# Side-chain swaps in a minibinder against a DinB-like protein

The target was a DinB-like domain-containing protein from the Asgard group.

Target sequence: MSDNLDILLATKSVRVWRDMEIKLLSKAGCDDLSYRPQTGMSSFGWVLAHQAAIYDFSVNMLIEQGPPMNPEIFKLYQPGTAGEWVGTPLSEIQEYYDATETNLLDWVKKAKPDDFERVIEEGTAPSFFVGMSCREVLTNAFTHLNYHTGHLTAIRKDFEKTKSG

Starting binder sequence: MRRRRGSRRLFLLALALFLMIAYYLSIGDYERARELYREAFDVLSEYFGGDDEIAREYMNFMDPGPRYQQ

A model of the two together, with the target as the first chain:
């Protein structure tokens, strides 16, 4: 099976699951992007923006060794931030997610088999990424986004327990 | 190489553990999620050649939520 098909399916699976949880949160009455469970998980809005920042980080900073495509939003929600939504409108978050997803798919479309095996070199990358292949970077990114979508499920269930609609 | 890394399979195992953590969080089983978080740390520490500090940095990169102490 070609790497393009696997990556296309992974990207679509991540989006379908994420979109489903966003809709379920809205259906539960959680329109508050600042909502944050006491269990120490991050806020609803932070998770949504952070997922896009991970795509931006993985493709533009790790794989391409360049700047993020949206430095203003990235700075607010990048790895290491406190997990708080800081007022970025949902529409801007969703535009950022769409742009970073498209950017990932564009890279994959252009990539040759050898590009997936290229290893991350020293530069802007955290030291634990140095030596990972681009294939491993993408695998990590999809896992990271799915991990946070599981947090969206937990956020929704916590909201439902504390609210009645 | 700055640190000898374990096999790629250890890294993939750690990724699978993160997905299991997310599942148990989603059903409210925080005790099991914490157990798996500790297991993920142990696997990552082995993957990073016994470097607990780098493993902790990776864990913090993946999840800024609750942490377990050594």
């Amino acid at each position: 099976m070609s790497d393009n098909l696997d990556i296309l399916l992974a990207t679509k699976s991540v989006r379908v699951w994420r979109d489903m949880e966003i809709k379920l949160l809205s259906k539960a009455g959680c329109d508050d992007l600042s909502y944050r469970p006491q269990t120490g998980m991050s806020s609803f809005g932070w998770v949504l923006a952070h997922q896009a920042a991970i795509y931006d980080f993985s493709v533009n900073m790790l794989i391409e060794q360049g700047p993020p495509m949206n430095p203003e939003i990235f700075k607010l929600y990048q790895p290491g931030t406190a997990g708080e939504w800081v007022g970025t409108p949902l529409s801007e978050i969703q535009e950022y997610y769409d742009a970073t997803e498209t950017n990932l798919l564009d890279w994959v479309k252009k990539a040759k088999p050898d590009d997936f095996e290229r290893v991350i070199e020293e530069g802007t990358a955290p030291s634990f990424f140095v030596g990972m292949s681009c294939r491993e970077v993408l695998t990590n990114a999809f896992t990271h986004l799915n991990y946070h979508t599981g947090h969206l499920t937990a956020i929704r269930k916590d909201f439902e327990k504390t609210k009645s609609g | 190489m700055r640190r000898r890394r374990g096999s790629r399979r250890l890294f993939l195992l750690a990724l699978a553990l993160f997905l299991m953590i997310a599942y148990y969080l989603s059903i409210g089983d925080y005790e099991r999620a914490r157990e798996l978080y500790r297991e993920a740390f142990d696997v990552l520490s082995e993957y990073f050649g016994g470097d607990d500090e780098i493993a902790r940095e990776y864990m913090n990169f993946m999840d800024p939520g609750p942490r377990y102490q050594q």

All structures and effects on binding were computed rather than measured, and reflect a prediction model's assessment of the interface.

## Step 1: F61→Y

With F61→Y, in the binder's third helix, predicted affinity was higher than at the start. Both rings lay among the target's F57, P79, F128, F129 and H144, and the tyrosine's backbone added a hydrogen bond to H144. The new hydroxyl had no evident partner, so it may have helped by adjusting how the ring sat. This became the working design.

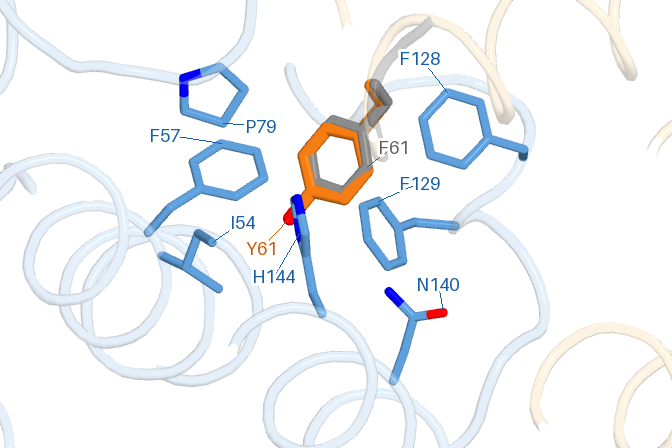
F61→Y, with the old side chain in gray, the new one in orange and target residues, including F57, F128 and H144, in blue. In every panel, a dashed line is a polar contact in that particular model; the text follows the consensus of the predictions, so the two can differ.

## Step 2: Y58→F + Y61→F

Y58→F + Y61→F underperformed the working design in silico and was dropped. Both third-helix rings stayed against the target, but position 58 lost its hydrogen bond to target N140, and position 61 its backbone bond to target H144. Undoing the first swap could alone have explained the decline, leaving the value of the Y58 hydroxyl uncertain.

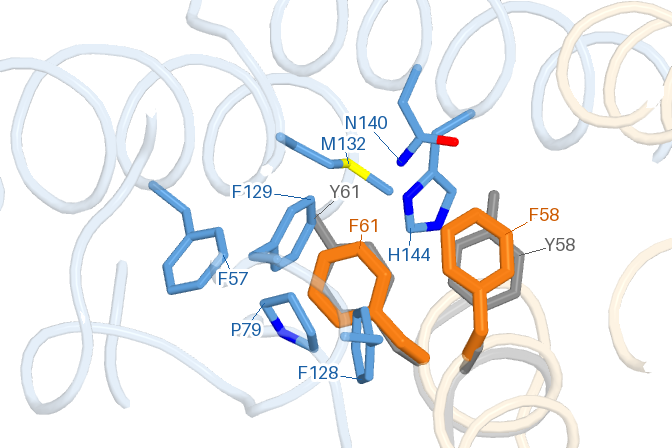
Y58→F + Y61→F beside target F128, M132, N140 and H144.

## Step 3: A22→V + Y61→H

A22→V + Y61→H gave a far poorer predicted binder. In the first helix, valine retained alanine's contact with target Y147 and also reached G150. Histidine kept the tyrosine's neighbors but lost the backbone bond to target H144. Its smaller, more polar ring may have suited that aromatic pocket badly, though branched valine could also have strained its helix.

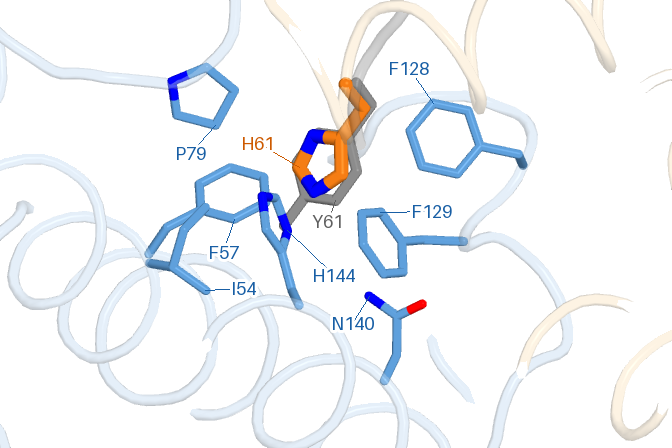
Y61→H among target F57, P79, F128, F129 and H144.

## Step 4: P66→E

P66→E left predicted affinity about level and was not kept. This proline, in the binder's C-terminal loop, had only grazed target G40 and M41, and glutamate found no lasting partner. Binder R67 picked up target G40 and S42 while binder P64 left target W46, changes that may have offset each other.

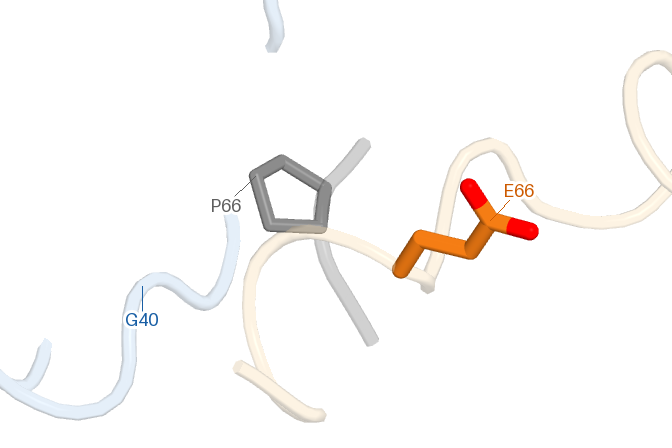
P66→E near target G40.

## Step 5: Y61→F + P64→L

By the model, Y61→F + P64→L made the design much less likely to bind. The loop proline had rested against target W46, whereas leucine met S42 and G83 instead. Binder positions 61 and 62 both lost their backbone bonds to target H144. Removing proline's rigidity plausibly compounded the loss of tyrosine, although leucine was never tried alone.

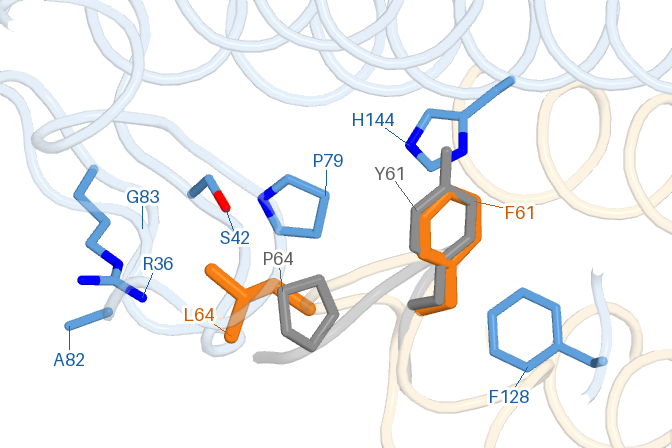
Y61→F + P64→L with target S42, G83, F128 and H144.

## Step 6: R5→W

R5→W, in the N-terminal loop, was predicted to bind about as well as the working design, which kept its arginine. That residue had hydrogen-bonded to the backbone of target F128 and V130, while tryptophan bonded only to V130. The link to F128 appeared dispensable.

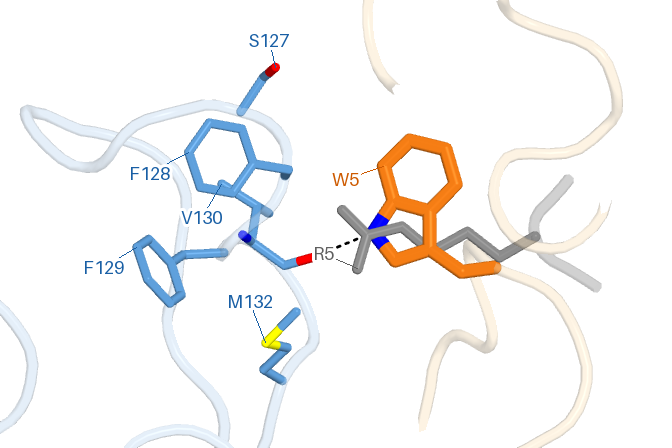
R5→W alongside target S127, F128 and V130.

## Step 7: G65→D + Q69→L

G65→D + Q69→L outperformed the working design in silico. Where glycine had offered no stable contact, aspartate tied the C-terminal loop to target R36 through a salt bridge. Position 69 merely exchanged a glancing contact with target T39 for one with Y147. Elsewhere, binder Y30 settled against target M41, and binder Y68 hydrogen-bonded to target H151.

The charge pair seemed the likeliest cause, but the swaps were not tested apart. Both joined Y61 in the working design.

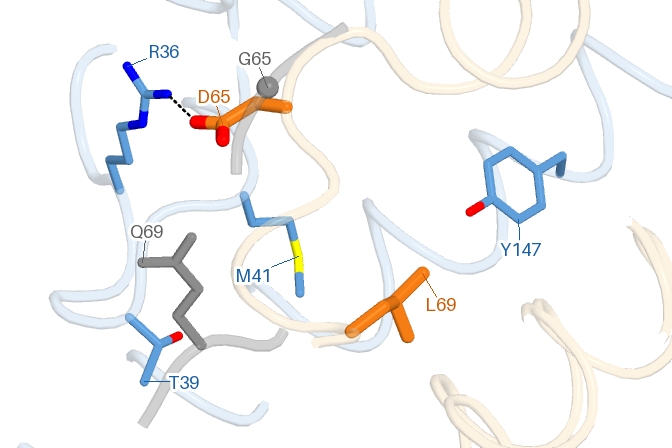
G65→D + Q69→L with target R36, T39, M41 and Y147.

## Step 8: L15→N

L15→N made little difference to predicted affinity and was not adopted. This first-helix leucine had leaned on target T139 and T143, and asparagine stayed against T143 with an added hydrogen bond. Binder F11 gained contact with target E136 and T139, perhaps compensating. Binder Y61 lost its backbone bond to target H144 at no net cost, suggesting that this bond was not the whole reason for tyrosine's advantage.

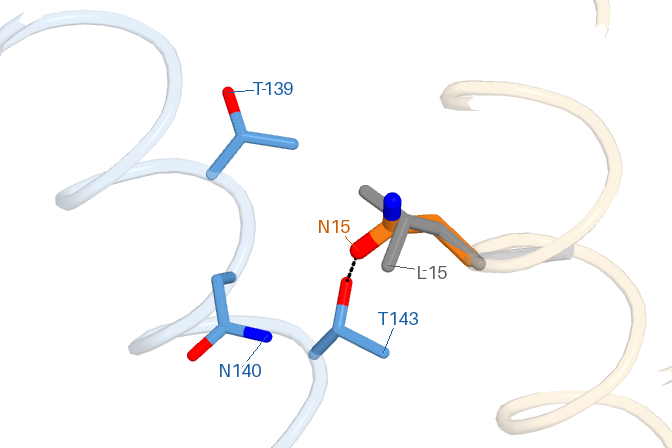
L15→N facing target T139, N140 and T143.

## Step 9: L25→I + R67→S

L25→I + R67→S roughly matched the working design in silico and did not replace it. First-helix L25 had only skimmed the target, while isoleucine sat against its M41, Y147 and H151. Serine removed a positive loop charge from beside target R36. Both changes looked chemically helpful, so the contacts did not explain the flat result.

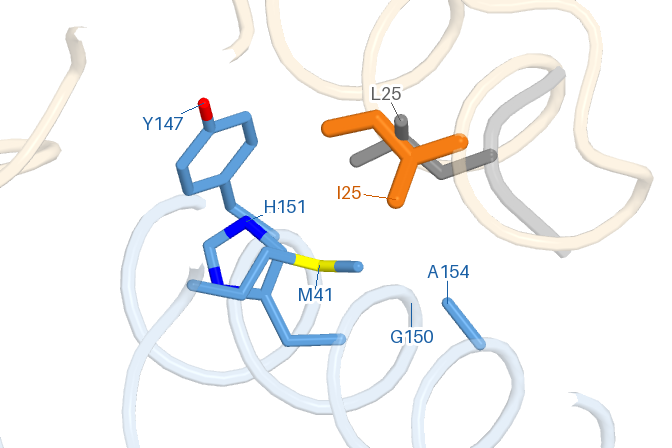
L25→I near target M41, Y147 and H151.

## Step 10: R8→Y + L25→W

Predicted affinity was lower with R8→Y + L25→W, both in the first helix. Tyrosine still touched target E136 but could not reproduce arginine's salt bridge. Tryptophan reached target T39 and M41, possibly displacing binder Y30, which lost its hold on M41. The backbone bonds from binder Y61 and M62 to target H144 also disappeared. Lost charge, added bulk or both could have been responsible.

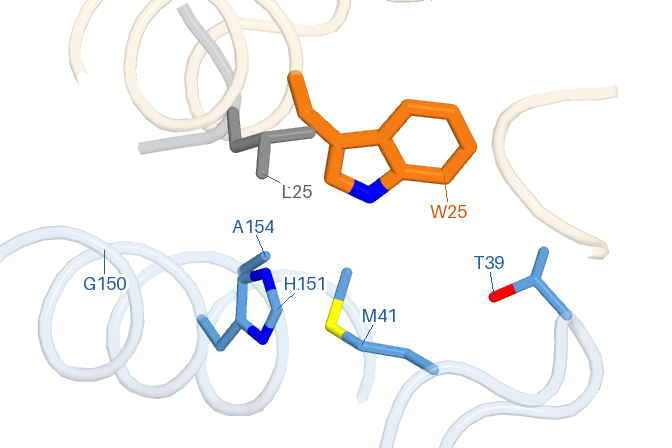
L25→W with target T39, M41 and H151.

## Step 11: A22→R + Y61→F

A22→R + Y61→F was predicted to bind worse. Arginine gave up alanine's contact with target Y147, lying instead against G150 and bonding to the backbone of N146. Phenylalanine still filled the pocket, but binder positions 61 and 62 lost their backbone bonds to target H144. Since tyrosine had already been favored over phenylalanine, arginine's share was unclear.

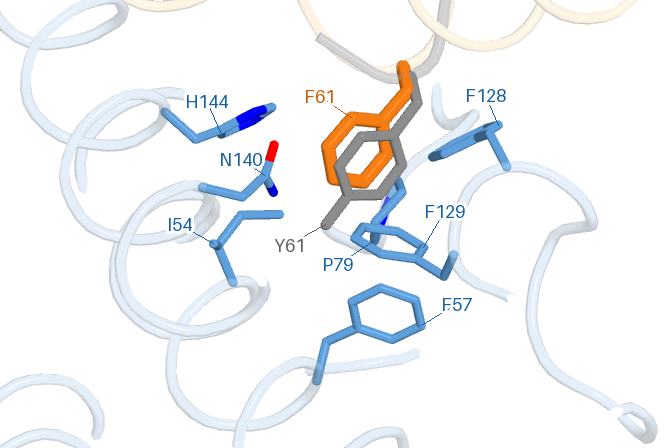
Y61→F among target I54, F57, F128 and H144.

## Step 12: R2→E + Y37→F

R2→E + Y37→F left the design about as likely to bind, by the model, and neither swap was kept. Glutamate dropped the N-terminal arginine's hydrogen bond to the backbone of target S127. Position 37, in the second helix, went from no consistent contact to brushing target Y147. Both sites seemed peripheral.

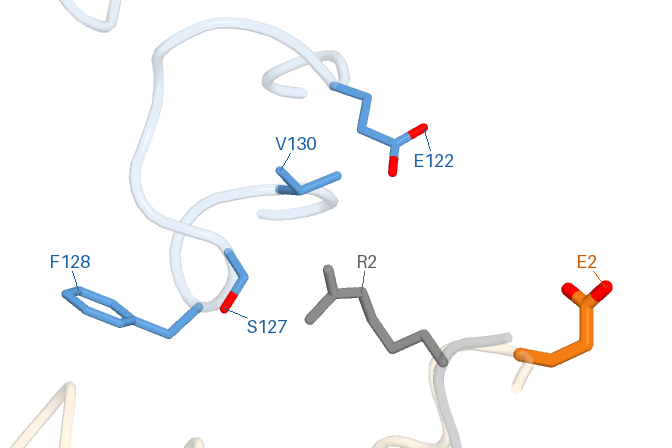
R2→E near target E122 and S127.

## Step 13: A22→R + Y58→F

A22→R + Y58→F produced a poorer predicted binder. Arginine again traded target Y147 for N146 and G150. Phenylalanine stayed against target F128 and N140 but, lacking a hydroxyl, lost the hydrogen bond to N140. With binder Y61 intact this time, the cost lay in one or both of these swaps.

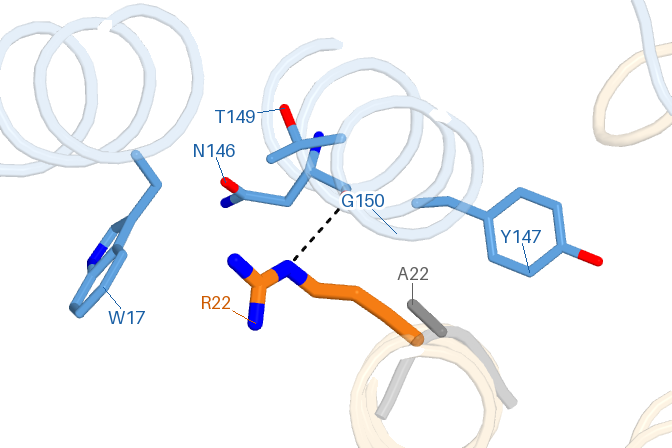
A22→R beside target N146, Y147 and G150.

## Step 14: L25→E + Y61→E

With L25→E + Y61→E, predicted affinity was far lower. Position 25 remained marginal. Glutamate at 61 kept the backbone bond to target H144 but no longer nestled against F57, F129 or H144, and binder D65 lost its salt bridge to target R36. Putting a charge in a largely nonpolar pocket was the probable main cause, though it was not isolated.

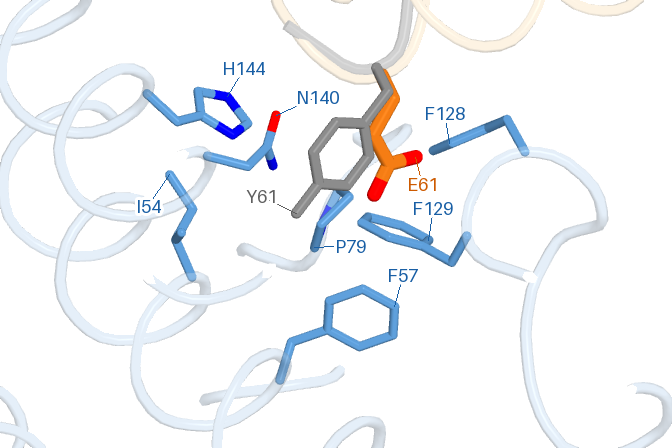
Y61→E with target F57, P79, F128, F129 and H144.

## Step 15: R5→W + P64→F

R5→W + P64→F underperformed by a wide margin in silico. Tryptophan preserved the bonds to the backbone of target F128 and V130, but phenylalanine lost proline's seat on target W46 and found no other. Binder D65 also let go of target R36, and binder Y68 lost its hydrogen bond to target Y147. Because R5→W alone had been neutral in an earlier design, suspicion fell on losing the proline, which probably shaped this loop.

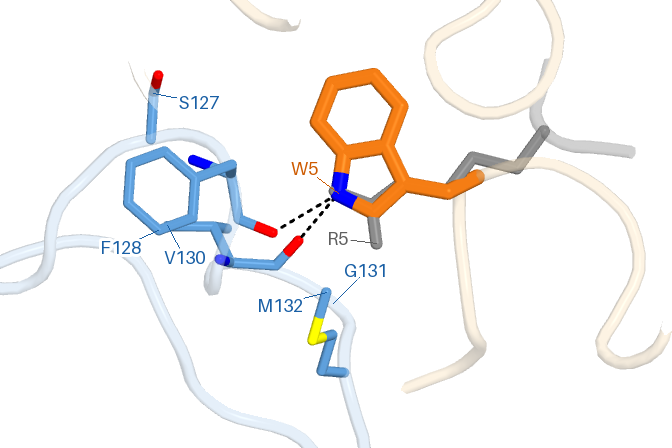
R5→W next to target F128, V130 and M132.

## Step 16: A22→G

A22→G was a comparable predicted binder, and alanine stayed in the working design. Without the methyl group, firm contact with target Y147 faded to a light touch on Y147 and G150, while binder L15 gained contact with target N140. The methyl apparently contributed little.

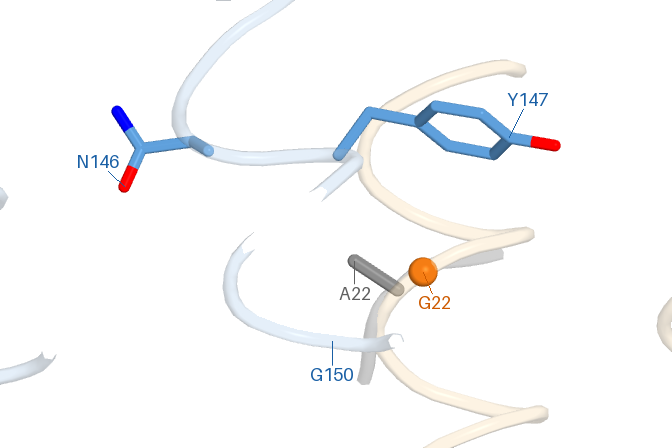
A22→G opposite target N146, Y147 and G150.

## Step 17: F18→N

F18→N was predicted to bind far worse. The first-helix phenylalanine had pressed against target Y147, which the small, polar asparagine scarcely reached. Binder Y61 and M62 also lost their backbone bonds to target H144. As a lone swap, this suggested that the ring both covered Y147 and helped position the binder's third helix.

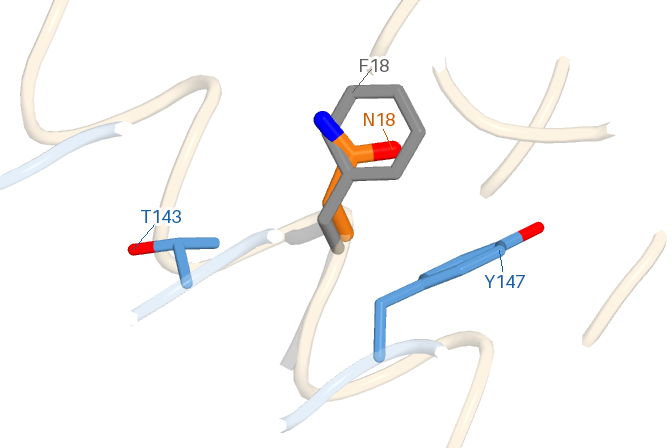
F18→N with target T143 and Y147.

## Step 18: L15→N + A22→G

L15→N + A22→G left predicted affinity essentially unchanged and was not carried forward. Asparagine again hydrogen-bonded to target T143 while giving up T139, and glycine loosened the contact with target Y147. Binder R8 lost its salt bridge to target E136 without a net penalty, hinting that this bridge was not essential.

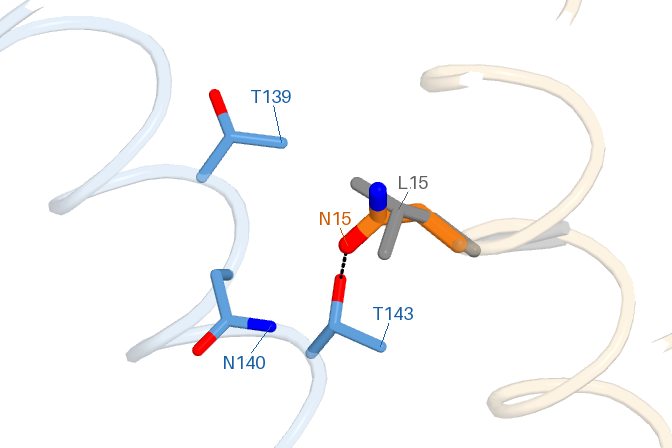
L15→N beside target T139, N140 and T143.

## The final design: F61→Y + G65→D + Q69→L

The best design overall was the one reached at step 7, a far better predicted binder than the start, with a confidently modelled interface.

Final binder sequence: MRRRRGSRRLFLLALALFLMIAYYLSIGDYERARELYREAFDVLSEYFGGDDEIAREYMNYMDPDPRYLQ

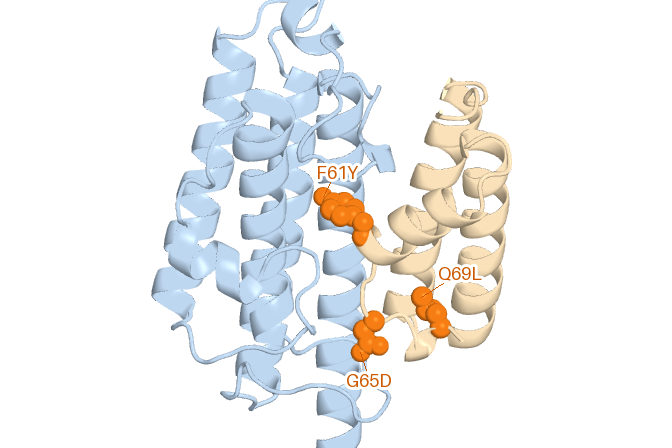
The final complex, with the target in pale blue, the binder in pale orange and the side chains from F61→Y + G65→D + Q69→L as orange spheres.

## What the predictions favored

The predictions favored large aromatic side chains at binder positions 18 and 61. F18 covered target Y147, and Y61 filled the pocket formed by target F57, P79, F128, F129 and H144. Tyrosine was preferred to phenylalanine in that pocket. Binder Y58, bonded to target N140, also looked worth keeping, though it was only changed in pairs.

In the binder's C-terminal loop, they favored proline at 64 against target W46, and aspartate at 65 facing target R36, introduced together with leucine at 69. Binder positions 2, 5, 15, 37, 66 and 67 each tolerated a swap without gain, as did 22 with glycine and 25 with isoleucine.

The clearest thing to avoid was a small polar residue at binder position 18. Paired swaps also argued against histidine or glutamate at 61, against replacing P64 with a large hydrophobic residue and, less firmly, against larger side chains at 22 or tryptophan at 25 combined with the loss of R8.